# An antibody Fv against a DUF305 domain-containing protein

One arginine stood out on the helical face of the target, a DUF305 domain-containing protein from Alphaproteobacteria. Both chains of the starting antibody met at this residue, surrounding it with nonpolar side chains and backbone hydrogen bonds.

Target sequence: MMDYGSMDHSQMDHGSMMESVDPAAAATPSTRAFKAANSTMHQNMAIPYSGDADKDFIAGMIPHHEGAVAMARVVLEHGKDPEIRKLAEDIIAAQDREISQMKTWQAKNAKP

Starting Fv: VH: EVQLVQSGAEVKKPGSSVKVSCKASGYTFTEHYMHWVRQAPGQGLEWIGEIDPEDDYTKYNQKFKDRATLTVDKSTSTAYMELSSLRSEDTAVYYCARGRDPWALGGLDVWGQGTLVTVSS VL: DIQMTQSPSSVSASVGDRVTITCKASQSVFSFLAWYQQKPGKSPKLLIYKVGTRESGVPSRFSDSGSGTDFTLTISSLQPEDFATYFCQQNRESPWTFGGGTKVEIK

Predicted complex (target, then binder):
């Protein structure tokens, strides 16, 4: 069944859907910033697991939280809705505290 | 090696314009915002604006919005800052500086050597 | 615009001294703060960003702390190469504003 469906990709809706999305709109400053934050988070979360659950949790969770803070920062720069901006501020405050806690633990436990 | 190399010093008359260049090397030019910052003699640092080399998105300090124009040439990895209607108080060293992250949390991690612009009658 | 007020404007110190520089924001910038060092005739150099993250190659004697509106940069044991002017910068929102600078001088 897949052969006509997949073979028809060049014939399906290309004209209308491709032209409905302006490349400039798809590459808006906020979209680009969100994509970059997400990409950096995934790259940094790709840790070499040690097999120690405490160390591995901290090593992965710090970049996870940093990604969330980065996304919230994008909202503070580009977002306009007061409710969402307030949520972003709250996210930053809470996750900055947790990042600080995690980094403190990591520094005390820096030995391999 | 990441480098930002700026054009040479300029002496300008009030009311004229200046265009400062900043050639980037050692990194993928389109992956980092370029910022412009100035420093008047004996003074602190003042942010002029930023440009995303990928799509030419710009944001300006409102103080400069009507007089500053930031552009890039991706084919030469060069950023430009043009400041028009110059006044004596625009006398300063103008820096280009690379942003570490597009979400702007990483600070300005590489700076050009600075370009002195002197505005005098 | 978020205003950044730095103090002191200058400090005289000797090699080996502990130096503390403060930076105060007119509204919360969370942890979105960077510190720069500038020597006479040179460009600024990034030292610390995101409060607590030292730039590569920056000696461990440089540290910072704070969140919200009140921040400090500490040089735990001043070295001859540390005599310079130091600036903070907020990264919460544009325009990216800098503190007025603190000049660290030989006593």

All structures and outcomes here were computed rather than measured, so every effect on binding should be read as a prediction. Numbering is sequential along each chain; antibody residues carry the label VH or VL, and unlabelled residues belong to the target.

The arginine was R73, contacted by VH L105 and by VL F32, VL N91, VL R92 and VL W96. Nearby, VH W103 covered an alanine-rich patch. CDR-H2 faced R32 and E77, while VL reached the acidic E66, E89 and D96. Each design was compared with its parent, the best design up to that point.

## 1. VL F30->I and VL W96->E

Together, VL F30->I and VL W96->E were predicted to bind worse than the parent. VL F30 in CDR-L1 had rested against E89 and I92, and VL W96 in CDR-L3 against R73. The variant could not be placed reliably on the target, so lost aromatic packing was only a possible cause.

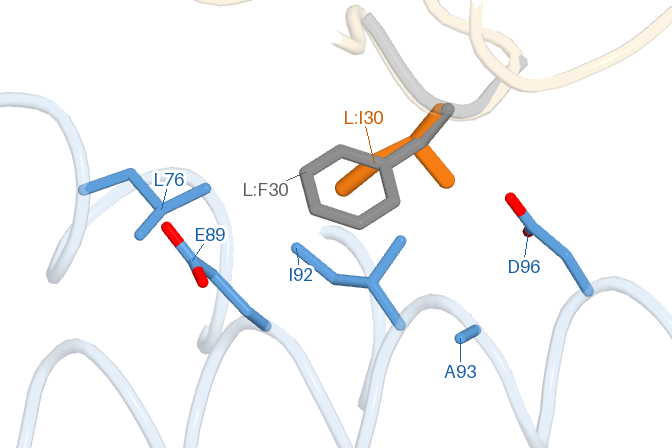
VL F30->I overlaid on the parent's pose near target E89 and I92, with the old side chain gray, the new one orange and target residues blue. Each close-up shows one of several predicted models, with close polar atoms joined by dashes; the text follows the consensus of the predictions, so the two can differ.

## 2. VH Y57->E

VH Y57->E, in CDR-H2, was expected to reduce affinity. The tyrosine had lain against P29 and H78. Glutamate may have been a poor substitute for that ring in this parent, but the model gave no dependable picture of its contacts.

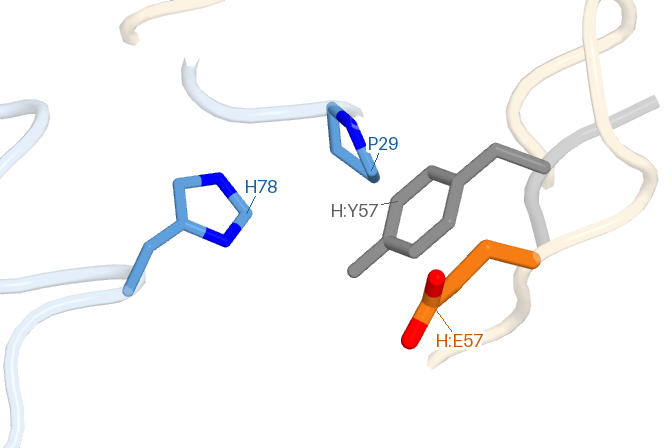
VH Y57->E beside target P29 and H78.

## 3. VH D55->Y and VL S31->N

With VH D55->Y and VL S31->N, the modelled interaction got much stronger. In CDR-H2, the aspartate had only grazed A27 and R32, whereas tyrosine packed against both. VH Y57 also gained contacts with A27 and T28, although VH E54 stopped packing against R32.

In CDR-L1, asparagine lost serine's hydrogen bond to D96. The added aromatic surface therefore seemed the likelier source of the gain, though the pair left this unproven. Both mutations were carried forward.

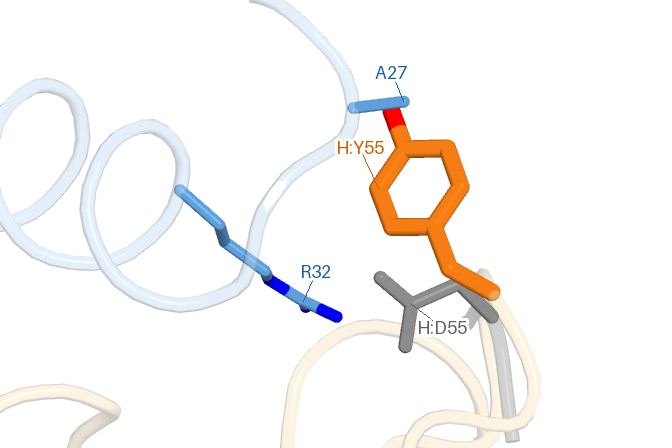
VH D55->Y beside target A27 and R32.

## 4. VH D52->N and VL W96->Y

The predicted effect of VH D52->N with VL W96->Y was strongly negative. VH D52 in CDR-H2 had formed a salt bridge with R32, which a neutral amide cannot do, while VL W96 only brushed R73 in this parent. Losing the charge was a plausible cause, but the mutations came together and yielded no trustworthy pose.

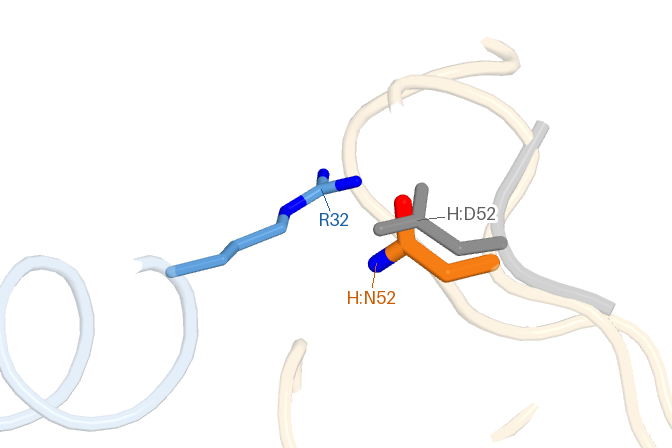
VH D52->N overlaid on the parent's pose beside target R32.

## 5. VH L105->Q

The CDR-H3 mutation VH L105->Q weakened the modelled interaction. Leucine had leaned on R73; glutamine lay against A70 instead, and a backbone hydrogen bond between VL S94 and E77 disappeared. Arginine has a hydrocarbon stem beneath its charged tip, and leucine probably suited it better than a polar amide did.

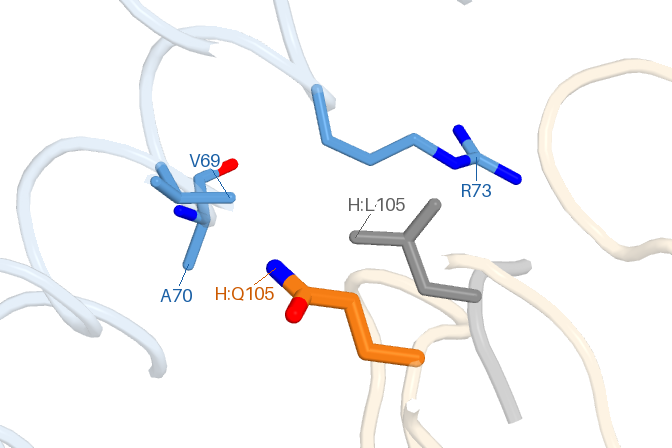
VH L105->Q among target V69, A70 and R73.

## 6. VH Y57->E and VH A104->K

Combining VH Y57->E with VH A104->K was expected to enhance affinity. In CDR-H3, alanine had scarcely reached R73, while the longer lysine packed against E77 and formed a salt bridge with it. VH E57 kept contact with P29 but gave up tyrosine's packing and hydrogen bonds at A27 and T28. Meanwhile, VH Y55 spread onto T28 and P29, and VH E54 gained a salt bridge to R32.

Given design 2, the lysine probably helped, but VH Y55 may also have made the neighbouring ring dispensable. This design became the parent.

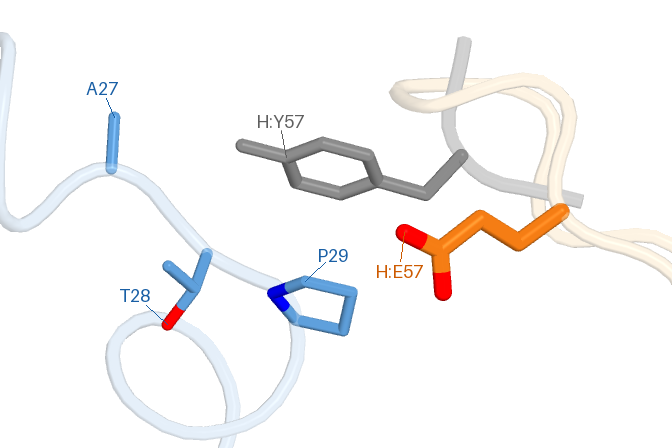
VH Y57->E beside target A27, T28 and P29.

## 7. VL N31->R

VL N31->R had a positive predicted effect. Asparagine had hardly met D96, whereas arginine lay against it and formed a salt bridge. Its reach and charge apparently outweighed any repulsion from nearby K103. The mutation was kept in the new parent.

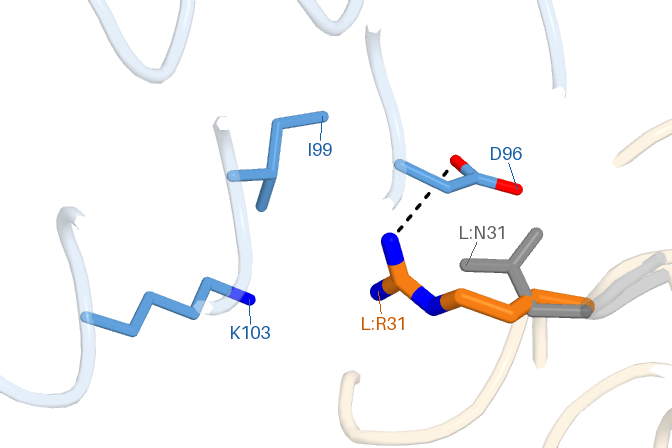
VL N31->R near target D96, I99 and K103.

## 8. VH D52->M and VH W103->I

VH D52->M with VH W103->I left predicted affinity about the same. Methionine replaced the salt bridge to R32 with packing. In CDR-H3, isoleucine kept tryptophan's contacts with A36, A37 and A70, lost T40, and added A33 and R73. Either both positions tolerated these nonpolar replacements or a gain offset a loss. The parent was retained.

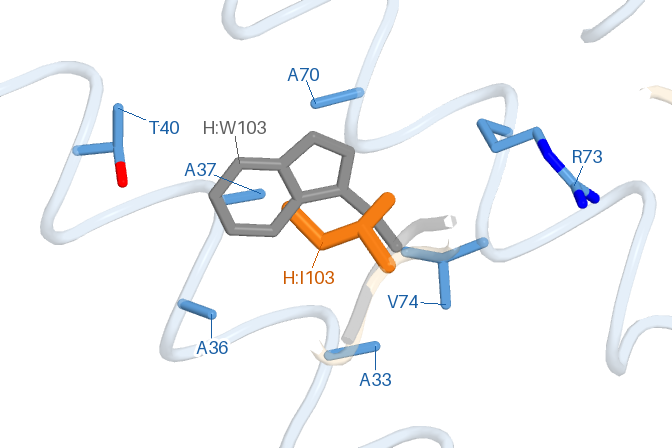
VH W103->I among target A33, A36, A37, T40, A70 and R73.

## 9. VH E54->T

The design carrying VH E54->T was predicted to bind worse. This CDR-H2 residue still reached R32, but through a hydrogen bond in place of a salt bridge. A small, neutral side chain apparently offered too little to replace the charge attraction.

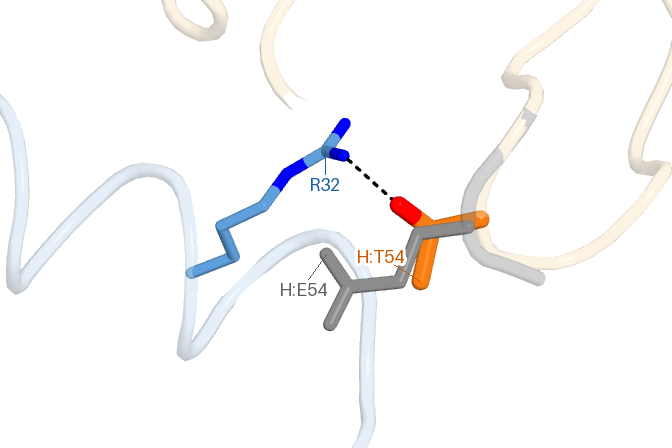
VH E54->T beside target R32.

## 10. VH Y55->D

VH Y55->D, a return to the starting residue, was expected to reduce affinity. Aspartate formed a salt bridge with R32 but gave up the ring's packing across A27, T28, P29 and R32. VH E54 also lost its salt bridge, and VH E57 left P29. This single mutation supported a role for tyrosine in design 3: beside an already acidic loop, broad packing seemed more useful than another charge.

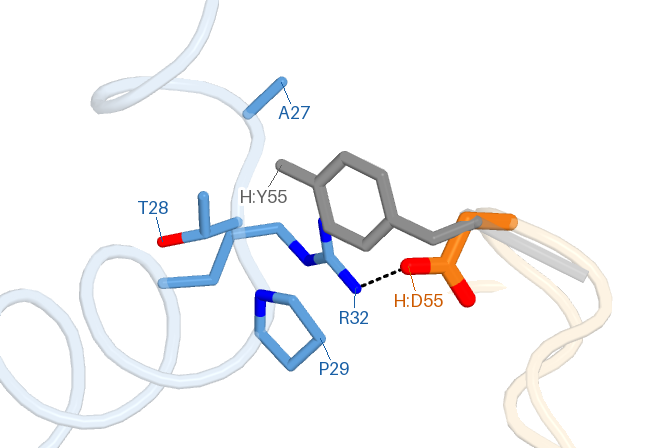
VH Y55->D beside target A27, T28, P29 and R32.

## 11. VL F32->Y

Adding a hydroxyl through VL F32->Y made the modelled interaction much weaker. The CDR-L1 phenylalanine had sat against V69, R73 and I92. Tyrosine kept V69 and I92 and hydrogen-bonded to D96, but lost R73, while VL F30 lost E89. Accommodating the hydroxyl may have displaced the ring, at a cost that new polar contacts did not repay.

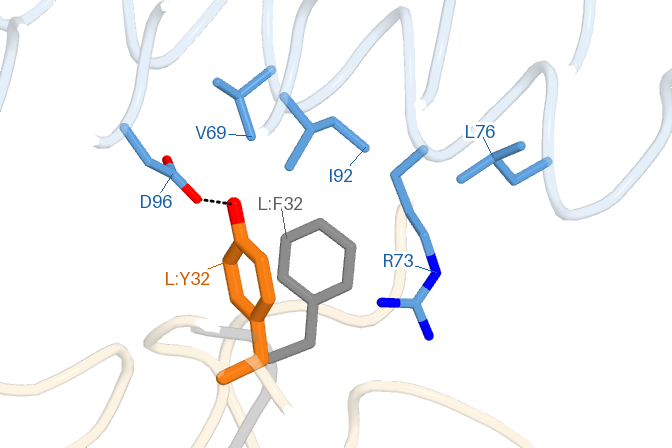
VL F32->Y among target V69, R73, L76, I92 and D96.

## 12. VH D52->E and VH K59->H

The CDR-H2 pair VH D52->E and VH K59->H was expected to reduce affinity sharply. The longer acid kept its salt bridge to R32 and reached P29, but VH E54 lost its own bridge to R32. Histidine, usually uncharged, made a hydrogen bond to E77 where lysine had made a salt bridge. Poorer charge pairing at either site could have contributed.

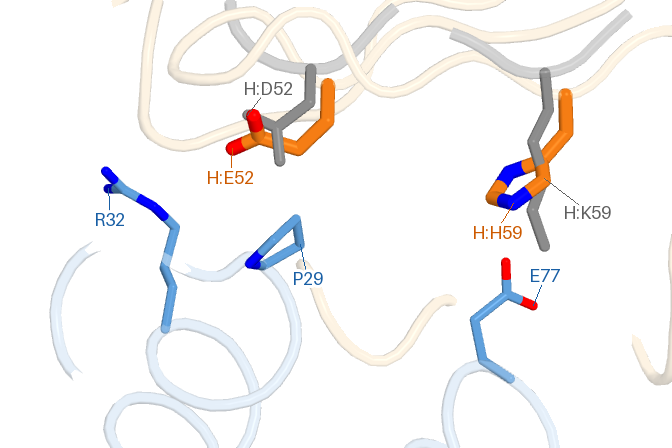
VH D52->E and VH K59->H with target P29, R32 and E77.

## 13. VH E57->L and VL R92->W

With VH E57->L and VL R92->W, the Fv was predicted to bind far worse. Leucine contacted P29, as glutamate had. In CDR-L3, tryptophan preserved the backbone hydrogen bond to R73 and packed against L76 and I92, but the salt bridge to E89 vanished. VL F30 also lost E89, and VL F32 lost R73. The missing charge and disturbed packing pointed toward the VL mutation, without isolating it.

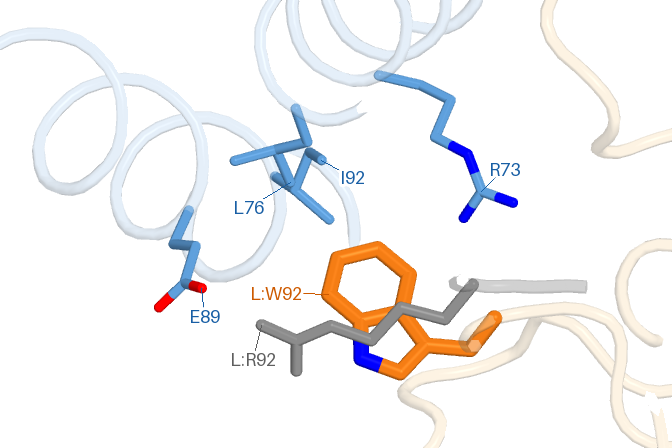
VL R92->W among target R73, L76, E89 and I92.

## 14. VH E54->Y and VH W103->G

The predicted effect of VH E54->Y with VH W103->G was roughly neutral. Tyrosine traded the R32 salt bridge for packing against A27 and R32. Glycine surrendered tryptophan's coverage of the alanine-rich patch, only skimming A33 and R73. Elsewhere, VH L105 reached A70 and VL R31 paired with E66. Such gains may have compensated, but the contacts did not clearly explain why so large a ring could go. The parent stayed.

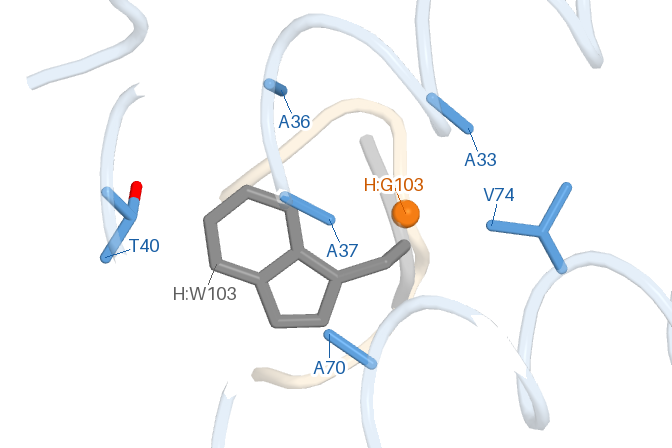
VH W103->G among target A33, A36, A37, T40 and A70.

## 15. VL W96->P

VL W96->P made little difference to predicted affinity and was not carried forward. Tryptophan had been only marginally in contact with R73, and proline made no lasting contact with the target. This CDR-L3 side chain apparently contributed little in this parent.

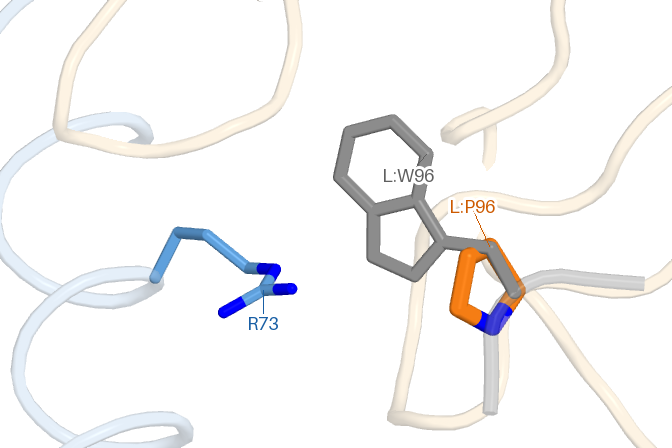
VL W96->P near target R73.

## 16. VH K59->R and VL F32->G

The modelled interaction got weaker with VH K59->R and VL F32->G. Arginine maintained the salt bridge to E77 and added a hydrogen bond to its backbone. Glycine, however, retained none of the ring's packing against V69, R73 and I92. That gap was the likelier cause, although the arginine's separate effect remained unknown.

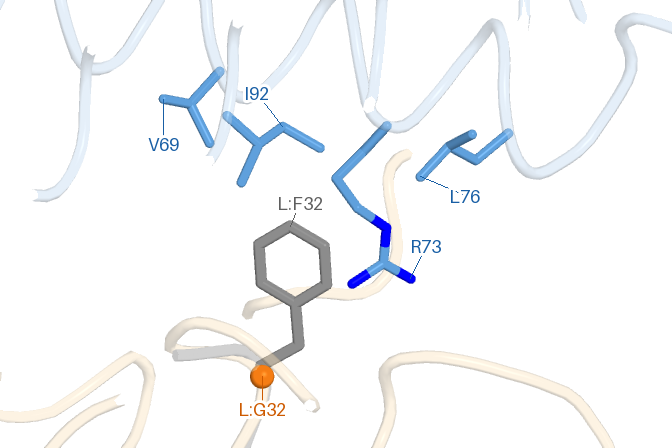
VL F32->G among target V69, R73, L76 and I92.

## 17. VH E50->D and VL F32->P

VH E50->D with VL F32->P had a strongly negative predicted effect. The shortened CDR-H2 acid still sat near the like charge of E77. Proline contacted R73 but not V69 or I92, and the VH E54 salt bridge was lost, along with packing by VH P102 on A36 and VL F30 on E89. Proline's small size and constrained backbone may have unsettled the interface, though the VH mutation could have shared the blame.

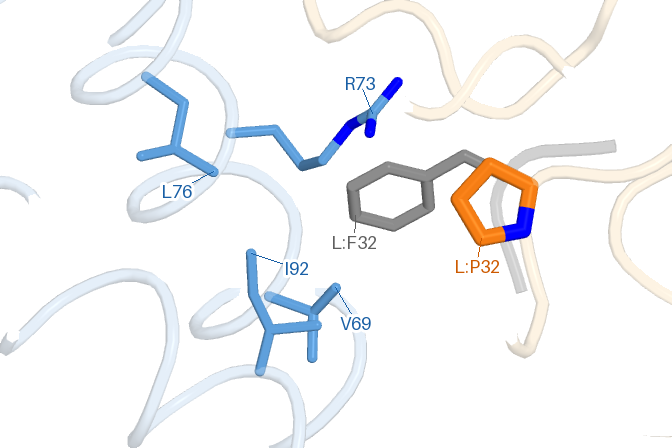
VL F32->P among target V69, R73, L76 and I92.

## What this target wants from a binder

Design 7 was the best overall and was predicted to bind far better than the start, with moderate confidence in its modelled interface. Its net mutations were VH D55->Y, VH Y57->E, VH A104->K and VL S31->R.

Final Fv: VH: EVQLVQSGAEVKKPGSSVKVSCKASGYTFTEHYMHWVRQAPGQGLEWIGEIDPEYDETKYNQKFKDRATLTVDKSTSTAYMELSSLRSEDTAVYYCARGRDPWKLGGLDVWGQGTLVTVSS VL: DIQMTQSPSSVSASVGDRVTITCKASQSVFRFLAWYQQKPGKSPKLLIYKVGTRESGVPSRFSDSGSGTDFTLTISSLQPEDFATYFCQQNRESPWTFGGGTKVEIK

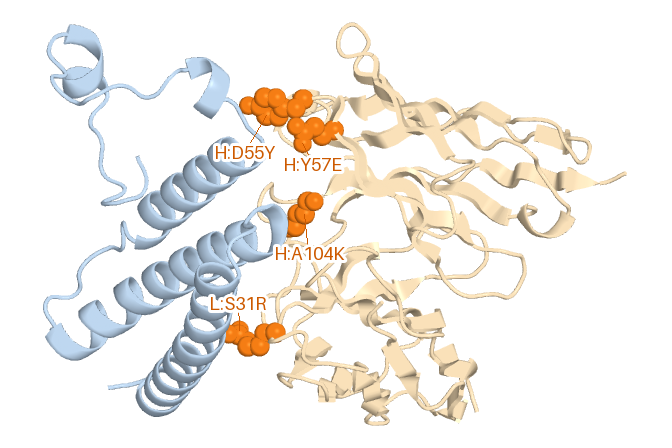
The whole final complex, with the target pale blue, the Fv pale orange and side chains that differ from the start as orange spheres.

Around R73, the predictions favored nonpolar packing from phenylalanine at VL 32 and leucine at VH 105, alongside backbone hydrogen bonds from CDR-L3. Around R32 and the preceding loop, they favored tyrosine at VH 55, flanked by aspartate at VH 52 and glutamate at VH 54. Side chains that packed against R32 could stand in for those acids in some combinations.

Opposite the target's acids, the predictions favored long, positive side chains. The clearest case was VL R31 against D96. Support for VH K59 and VH K104 against E77, and for VL R92 against E89, came only from paired mutations.

The models argued against replacing VL F32, even with tyrosine, against a polar amide at VH 105, and against trading salt bridges for hydrogen bonds alone. Tryptophan appeared dispensable at VL 96 and, with an accompanying mutation, at VH 103. Overall, the predictions favored a binder that packed closely around R32 and R73 and met the surrounding acids with positive charge.